Scientist: The target is a Parcubacteria group protein containing a UDP-glucose/GDP-mannose dehydrogenase dimerisation domain.

Its sequence is: MKERQEKHLIIGAGEVGQALFNVLKKHYYVVLRDKDGHKKEKFDVVHIAYPPSKNFVRITRRYNVLYRPRLIIVHSTVPVGTTRKLGRLAVHSPIRGTHTRGHHPGVMRGKKQPTGEQSQSYLGQSLKFFVKYFAGPKAPEAAQYFEKAGIATRVFKKPETTELLKILDTTYLGWNVVFAKEVKRMCDEKGLYFDEVYAIPNRDYNEGYRRFGMPHVIRPVLKAMPGKIGGHCVIQNCDLLDDWLTQIVKERNKKY

The starting nanobody is: QVQLVESGGGLVQAGGSLRLSCAASGSISRILWMGWYRQAPGKQREVVATSFDDDSIYYADSVKGRFTISRDNDKNTVDLQMNNLKPEDTADYYCRAQLYDYDPRRANYWGQGTQVTVSS

Folding the sequences together gives this model.
């Protein structure tokens, strides 16, 4: 018999929304909403790809009423507790990927993030290289849509798990960037070379553990770029969690 | 290594019942969830039901009210009681488990499948 095609709506036409569209359109009927173009049709799955705000839950609940989906997938990085306020049909699934070649915050000079077509192309392509997490009562259903697109998945029970892990994922990177910048500052004060104090020893450390068969304990080896921490989300995500871990990154970043 | 072994498949008349069972064996770390998937000829594999280790349960809309999943965390088994079976339930049924493991290649396991055929 004829196969029923799942209908997906993506709300949020920025970099995340475009990346999701490019991944999903190969397998499903997908509409990417702009301000003028949506139709008042029923959708099976609604994807939320707009940034958090004080009104995030209220706005997302309105889309639930308007489109009557059986599943909402929140891809946005949001404060802990946000997705559970949307009810049992909502699943949290944060985005992991790279926006551009050389995008990594440890190598950028604090300049504006690339945007537009180039950024969307790299993010969409890189999604397939990372495990995508899904959390909430309907997470198994949500995960299967991305498994069809060749993306490895993990399912967790509580949406708070993925909300927190995403904030801490970028915070952990922020801590490593701060560490490298602080080592550079110490080297400059003492007349020492960053490469000799930080980069070479850490590369040698990593090689030693690879040879010992313990690659899981290797550490990032970053450049100490001048200026503020670059990257799309590190500082922005720190604002989503009131904790000393995120505050240290923000406070140090102010001084760069 | 972890192995998942299904049992209980077979041929049944429409309106009938079957009970599928799946047991996990081997070097089992903590299992986060176990569940059942199915694949009918010419269709994509789809999730049927999932049971988390705290008794949280997911059912696909197509089976809700007809199928019941149950899990025994001590025995690492998951069962699927399938009632009021319909011809469209005909498929290969697969057990799946996700373990707590940081390596995704060692966290997700599938069984070999068991065939369910529902005759009209």
């Amino acid at each position: 018999m004829k196969e029923r095609q799942e209908k997906h709506l993506i709300i949020g036409a920025g970099e995340v929304g475009q990346a999701l569209f490019n991944v999903l359109k190969k397998h499903y009927y997908v509409v990417l909403r702009d301000k003028d173009g949506h139709k008042k049709e029923k959708f099976d799955v609604v994807h939320i790809a707009y940034p958090p705000s004080k009104n995030f839950v209220r706005i997302t609940r309105r889309y639930n009423v308007l489109y009557r989906p059986r599943l909402i997938i929140v891809h946005s990085t949001v404060p802990v507790g946000t997705t559970r306020k949307l009810g049992r049909l909502a699943v949290h699934s944060p985005i992991r990927g790279t926006h551009t070649r050389g995008h990594h915050p440890g190598v950028m000079r604090g300049k504006k993030q690339p945007t537009g077509e180039q950024s969307q192309s790299y993010l969409g392509q890189s999604l397939k290289f990372f495990v995508k997490y899904f959390a909430g009562p309907k997470a198994p259903e949500a995960a299967q849509y991305f498994e069809k697109a060749g993306i490895a998945t993990r399912v967790f029970k509580k949406p708070e798990t993925t909300e927190l892990l995403k904030i801490l994922d970028t915070t952990y990177l922020g801590w490593n960037v701060v560490f490298a910048k602080e080592v550079k500052r110490m080297c400059d004060e003492k007349g020492l070379y960053f490469d000799e104090v930080y980069a070479i020893p850490n590369r040698d450390y990593n090689e030693g553990y690879r040879r010992f068969g313990m690659p899981h304990v290797i550490r990032p080896v970053l450049k100490a770029m001048p200026g503020k921490i670059g990257g799309h989300c590190v500082i922005q995500n720190c604002d989503l969690l009131d904790d000393w871990l995120t505050q240290i990154v923000k406070e140090r970043n102010k001084k760069y | 290594q972890v192995q998942l072994v299904e049992s209980g498949g077979g041929l049944v008349q429409a309106g009938g019942s079957l009970r599928l069972s799946c047991a996990a064996s081997g070097s089992i770390s903590r299992i986060l969830w176990m569940g059942w998937y199915r694949q009918a000829p010419g269709k994509q594999r789809e999730v049927v039901a999932t049971s988390f280790d705290d008794d949280s349960i997911y059912y696909a809309d197509s089976v809700k009210g007809r199928f019941t999943i149950s899990r025994d965390n001590d025995k690492n088994t998951v069962d699927l009681q399938m009632n009021n079976l319909k011809p469209e339930d005909t498929a290969d049924y697969y057990c799946r488990a996700q373990l707590y493991d940081y390596d995704p290649r060692r966290a997700n396991y599938w069984g070999q499948g068991t065939q369910v055929t529902v005759s009209s």

Numbering each chain sequentially, without an antibody scheme, where is the site?

Colleague: It spans a target helix bearing P140, E141, Q144, E147 and K148, a strand from T153 to F156, and loop residues including K138 and K157. The structures and outcomes we discuss are all computed, so they are plausible predictions that no measurement confirms.

Scientist: The first round is R96N+D101E, in the binder's CDR3. R96 forms a salt bridge with target E147, and D101's backbone hydrogen-bonds to target R154. Does the variant lose affinity?

Colleague: Yes, predicted affinity falls sharply, and no reliable binding arrangement emerges. Neutral asparagine cannot keep the salt bridge, a likely cause, though neither mutation is isolated.

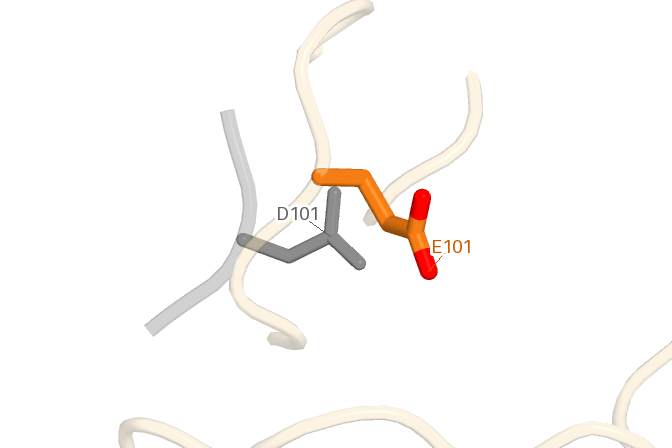
D101E, with no target residue near enough to draw; close-ups show old side chains in gray, new ones in orange and target residues in blue. Here and below, any dashes link polar atoms that lie close in one sampled model; some don't hold up in repeat predictions, and the text doesn't count them.

Scientist: Next is L32Q+Y58H. L32 in CDR1 grazes target V155, while Y58 in CDR2 rests against target K138, P140 and E141, hydrogen-bonding to E141. Is this a stronger or weaker binder than the parent?

Colleague: Stronger, by prediction, so it becomes the parent. Q32 hydrogen-bonds to V155's backbone, H58 lies against target P137 and K138, and binder W33 gains contact with P140. An amide may suit the strand's exposed backbone, but either mutation could be responsible.

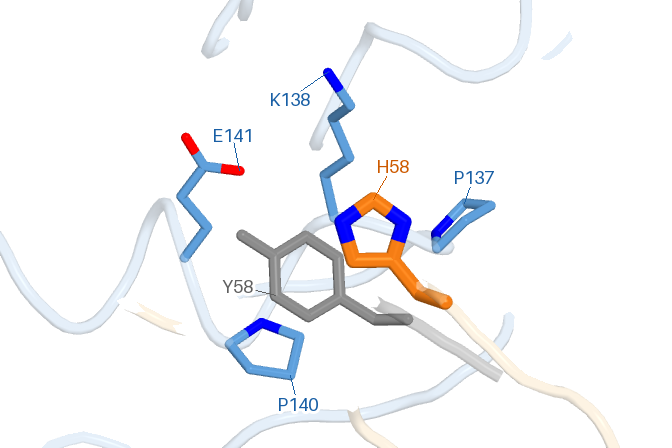
Y58H beside target P137, K138, P140 and E141.

Scientist: D103 in CDR3 only brushes target R154. Does D103S strengthen the binder's hold?

Colleague: No, predicted binding stays roughly where it was, and the parent stands. Serine is just as peripheral, suggesting that the negative charge contributes little.

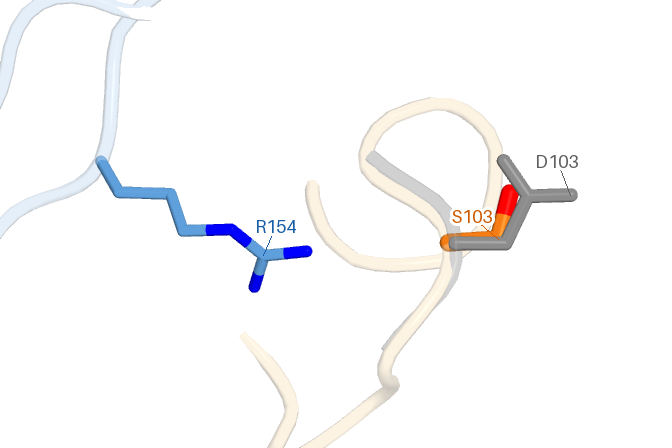
D103S near target R154.

Scientist: Consider S56R+Q98M. S56 in CDR2 skims target K157. Q98 in CDR3 contacts target R154 and V155, hydrogen-bonding to V155's backbone. Would you keep the variant or drop it?

Colleague: Drop it; modelled binding suffers badly, with no dependable placement on the target. Methionine lacks the amide that bonds to the strand, though arginine near K157 might also be repelled.

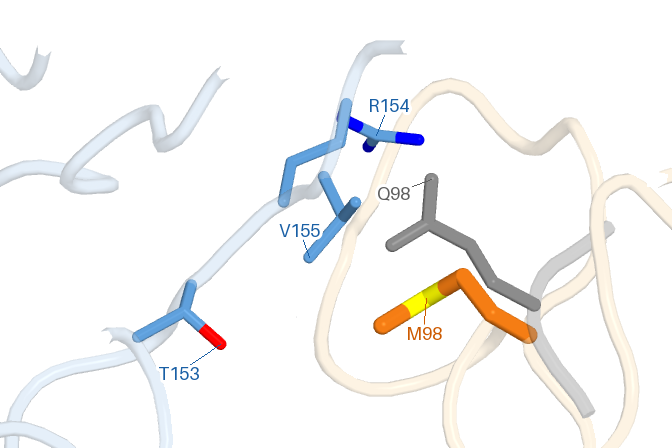
Q98M with target T153, R154 and V155.

Scientist: Back to binder D103, at the fringe of target R154. Does D103L compromise binding relative to the parent?

Colleague: No, it is predicted to match the parent, which stays. Leucine also hardly reaches R154, so its hydrophobic surface probably goes unused.

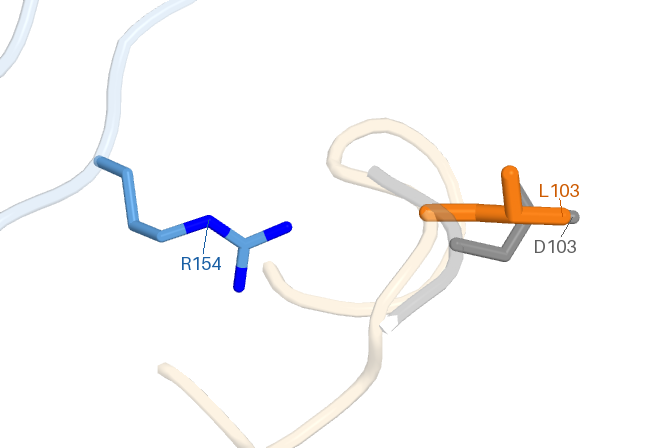
D103L near target R154.

Scientist: Neighboring Y102 also makes only glancing contact with target R154 in this parent. Which way does Y102E shift affinity?

Colleague: Neither way; expected affinity is about the same, so tyrosine stays. Glutamate barely meets R154, apparently too loosely to profit from the opposite charge.

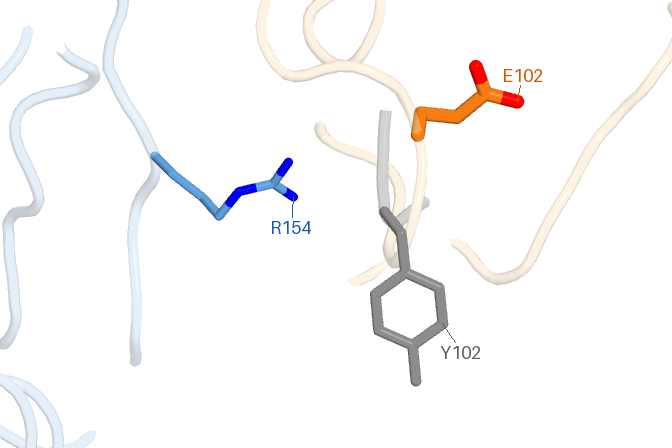
Y102E near target R154.

Scientist: Q32F+D103Y replaces the glutamine bonded to target V155's backbone and the aspartate grazing target R154. Does this variant lose affinity?

Colleague: No, computed affinity is preserved, and the parent remains. F32 lies against target V155, F156 and K157, while Y103 stays marginal. Binder F52 loses its packing against K157, and Q98 against R154. The new nonpolar contact may offset those losses and the missing hydrogen bond.

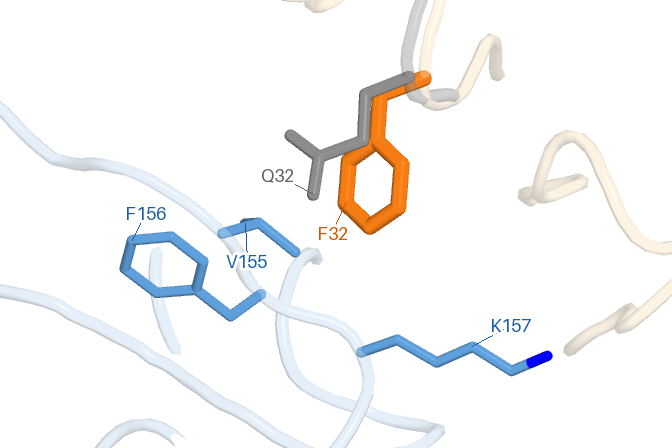
Q32F with target V155, F156 and K157.

Scientist: Now F52I+R96N. F52 in CDR2 sits against target V155 and K157, and R96 pairs with target E147. Is the variant stronger or weaker than the parent?

Colleague: Much weaker in the prediction, with no trustworthy complex to inspect. Losing the aromatic ring, the salt bridge or both could explain it.

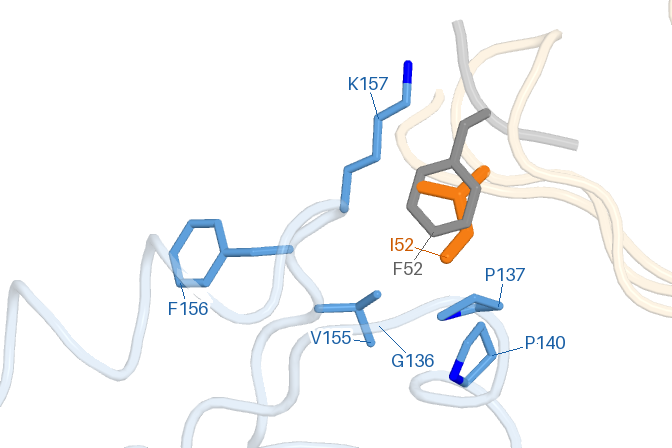
F52I amid target G136, P137, P140, V155, F156 and K157.

Scientist: Binder Q32 and Q98 both hydrogen-bond to target V155's backbone, and Q98 also leans on R154 and V155. Does Q32L+Q98L strengthen the hold?

Colleague: No, predicted binding gets far weaker, and the binder's position becomes uncertain. The starting design tolerates L32, so suspicion falls on Q98L, whose side chain cannot hydrogen-bond to the strand.

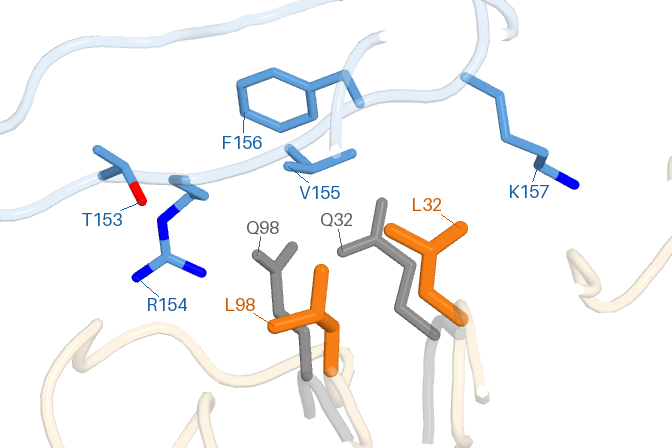
Q32L+Q98L with target T153, R154, V155, F156 and K157.

Scientist: D54 in CDR2 lies against target K157 and forms a salt bridge with it. Would you keep D54E or drop it?

Colleague: Keep it; predicted binding improves, making this the parent. Yet E54 has no persistent target contact, while binder H58 gains a hydrogen bond to target E141. The binder may settle differently, but the contacts at position 54 don't explain the gain.

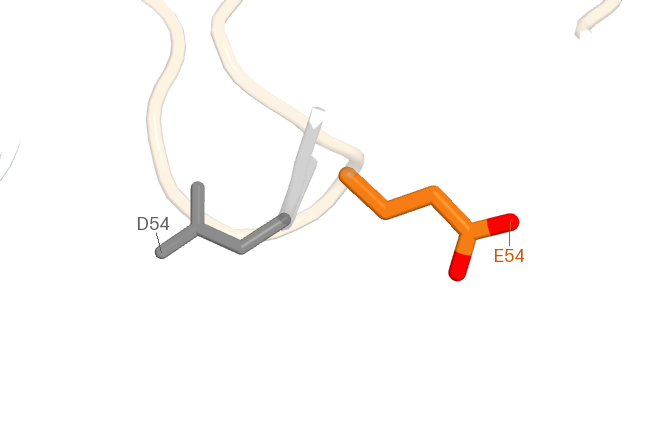
D54E, with the old binder overlaid on the new pose and no target residue near enough to draw.

Scientist: Take R96H+Y102E. R96 pairs with target E147, and Y102's backbone now hydrogen-bonds to target R154. Does this compromise binding?

Colleague: Yes, severely in the prediction, leaving no credible bound arrangement. Y102E alone is neutral in the earlier parent, which points toward R96H. Histidine is shorter and mostly uncharged, so it probably cannot sustain the salt bridge.

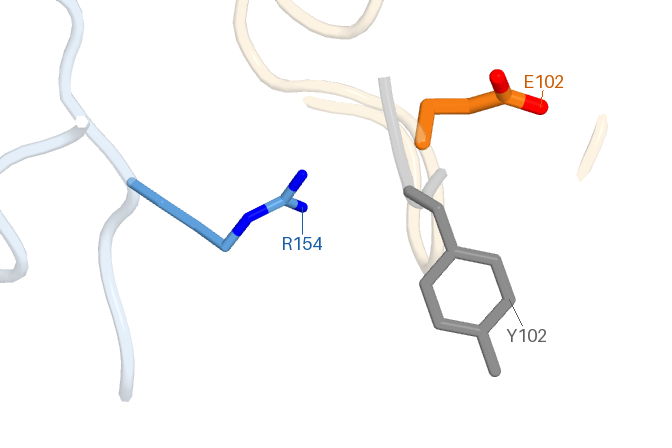
Y102E beside target R154.

Scientist: In F52E+N108F, the old F52 contacts target V155, F156 and K157, and N108 in CDR3 hydrogen-bonds to target T153's backbone. Predict the direction of the shift.

Colleague: Downward; expected affinity drops steeply, and the new contacts cannot be assigned reliably. Putting a charge against a largely nonpolar patch could be costly, as could removing asparagine's hydrogen bond.

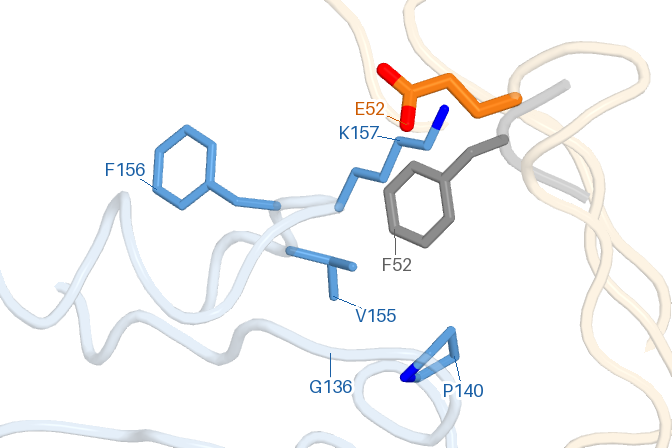
F52E amid target G136, P140, V155, F156 and K157.

Scientist: F52V alone replaces that ring against target V155, F156 and K157. Does the variant lose affinity?

Colleague: Yes, a large loss is predicted. V52 touches target P140 and K157 but no longer V155 or F156. Being hydrophobic seems insufficient; valine is probably too small to cover the patch.

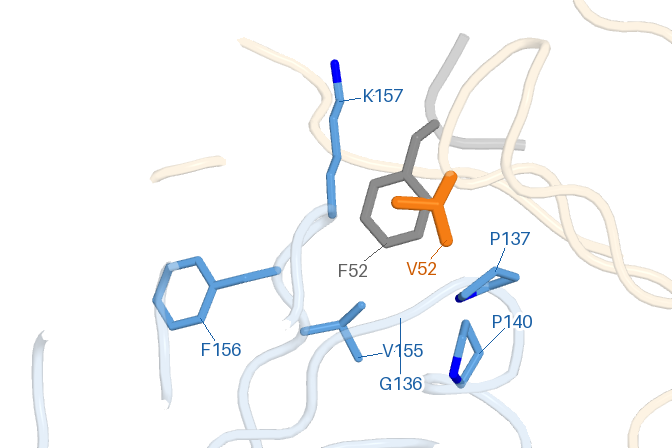
F52V amid target G136, P137, P140, V155, F156 and K157.

Scientist: What about Q32E+F52W? Q32 now only skims target V155 and F156, while F52 covers those and K157. Is it a stronger or weaker binder?

Colleague: A weaker one, as modelled, so the parent stays. W52 keeps those contacts and adds target P137 and P140, while E32 has no stable partner. Tryptophan may crowd the site, or the new charge may be unfavorable; this round cannot separate them.

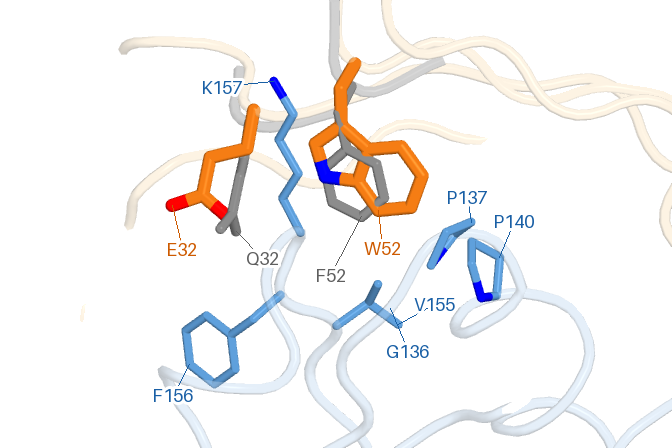
Q32E+F52W with target G136, P137, P140, V155, F156 and K157.

Scientist: In H58Y+A107Y, the old H58 touches target K138 and hydrogen-bonds to E141, while A107 in CDR3 scarcely reaches target R154. Does the pair strengthen the hold?

Colleague: Yes, predicted binding strengthens greatly, and both mutations carry forward. The restored Y58 lies against K138, P140 and E141, keeping the hydrogen bond. Y107 rests on R154 and hydrogen-bonds to target T153's backbone, which Q98 now bonds to as well. Binder V47 shifts its packing from E141 to P140, W33 leaves P140, and Y102 loses its bond to R154. Tyrosine's combination of ring and hydroxyl plausibly suits both places, though neither mutation is isolated.

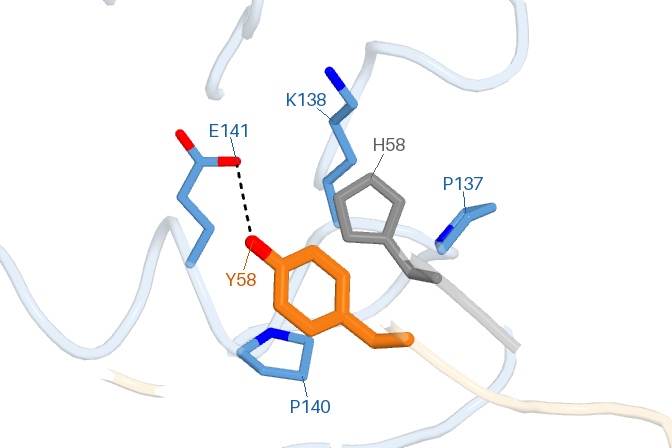
H58Y beside target P137, K138, P140 and E141.

Scientist: Which design is best overall?

Colleague: That one, predicted to bind far better than the start, with a confidently modelled interface. Its net change is L32Q+D54E+A107Y.

Its sequence is: QVQLVESGGGLVQAGGSLRLSCAASGSISRIQWMGWYRQAPGKQREVVATSFDEDSIYYADSVKGRFTISRDNDKNTVDLQMNNLKPEDTADYYCRAQLYDYDPRRYNYWGQGTQVTVSS

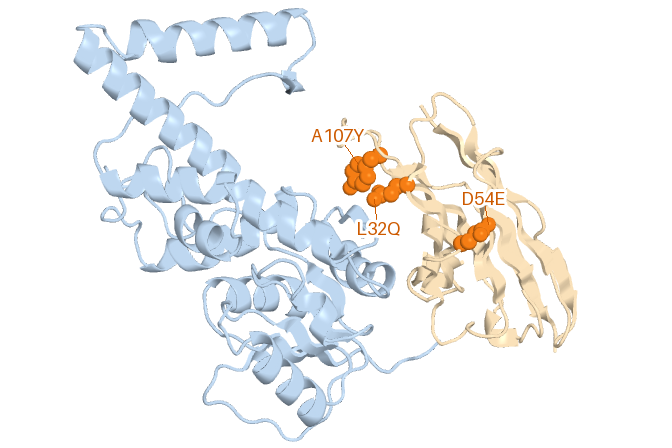
The final complex, with the target pale blue, the binder pale orange and side chains that differ from the start as orange spheres.

Scientist: So what does this target want from a binder?

Colleague: The predictions favor hydrogen bonds to the target strand's backbone from Q98 and Y107, a phenylalanine at 52 covering V155, F156 and K157, and a long positive side chain, R96, facing E147. Along the helix, they favor Y58 against P140 and E141, supported by binder T50 and framework residues Q44 and V47.

They accept Q32 and favor glutamate over aspartate at 54, for unclear reasons, while the changes tried at 102 and 103 offer little. They argue against shrinking F52 and, on the evidence of paired mutations only, against putting a charge there, removing R96's charge or making Q98 nonpolar.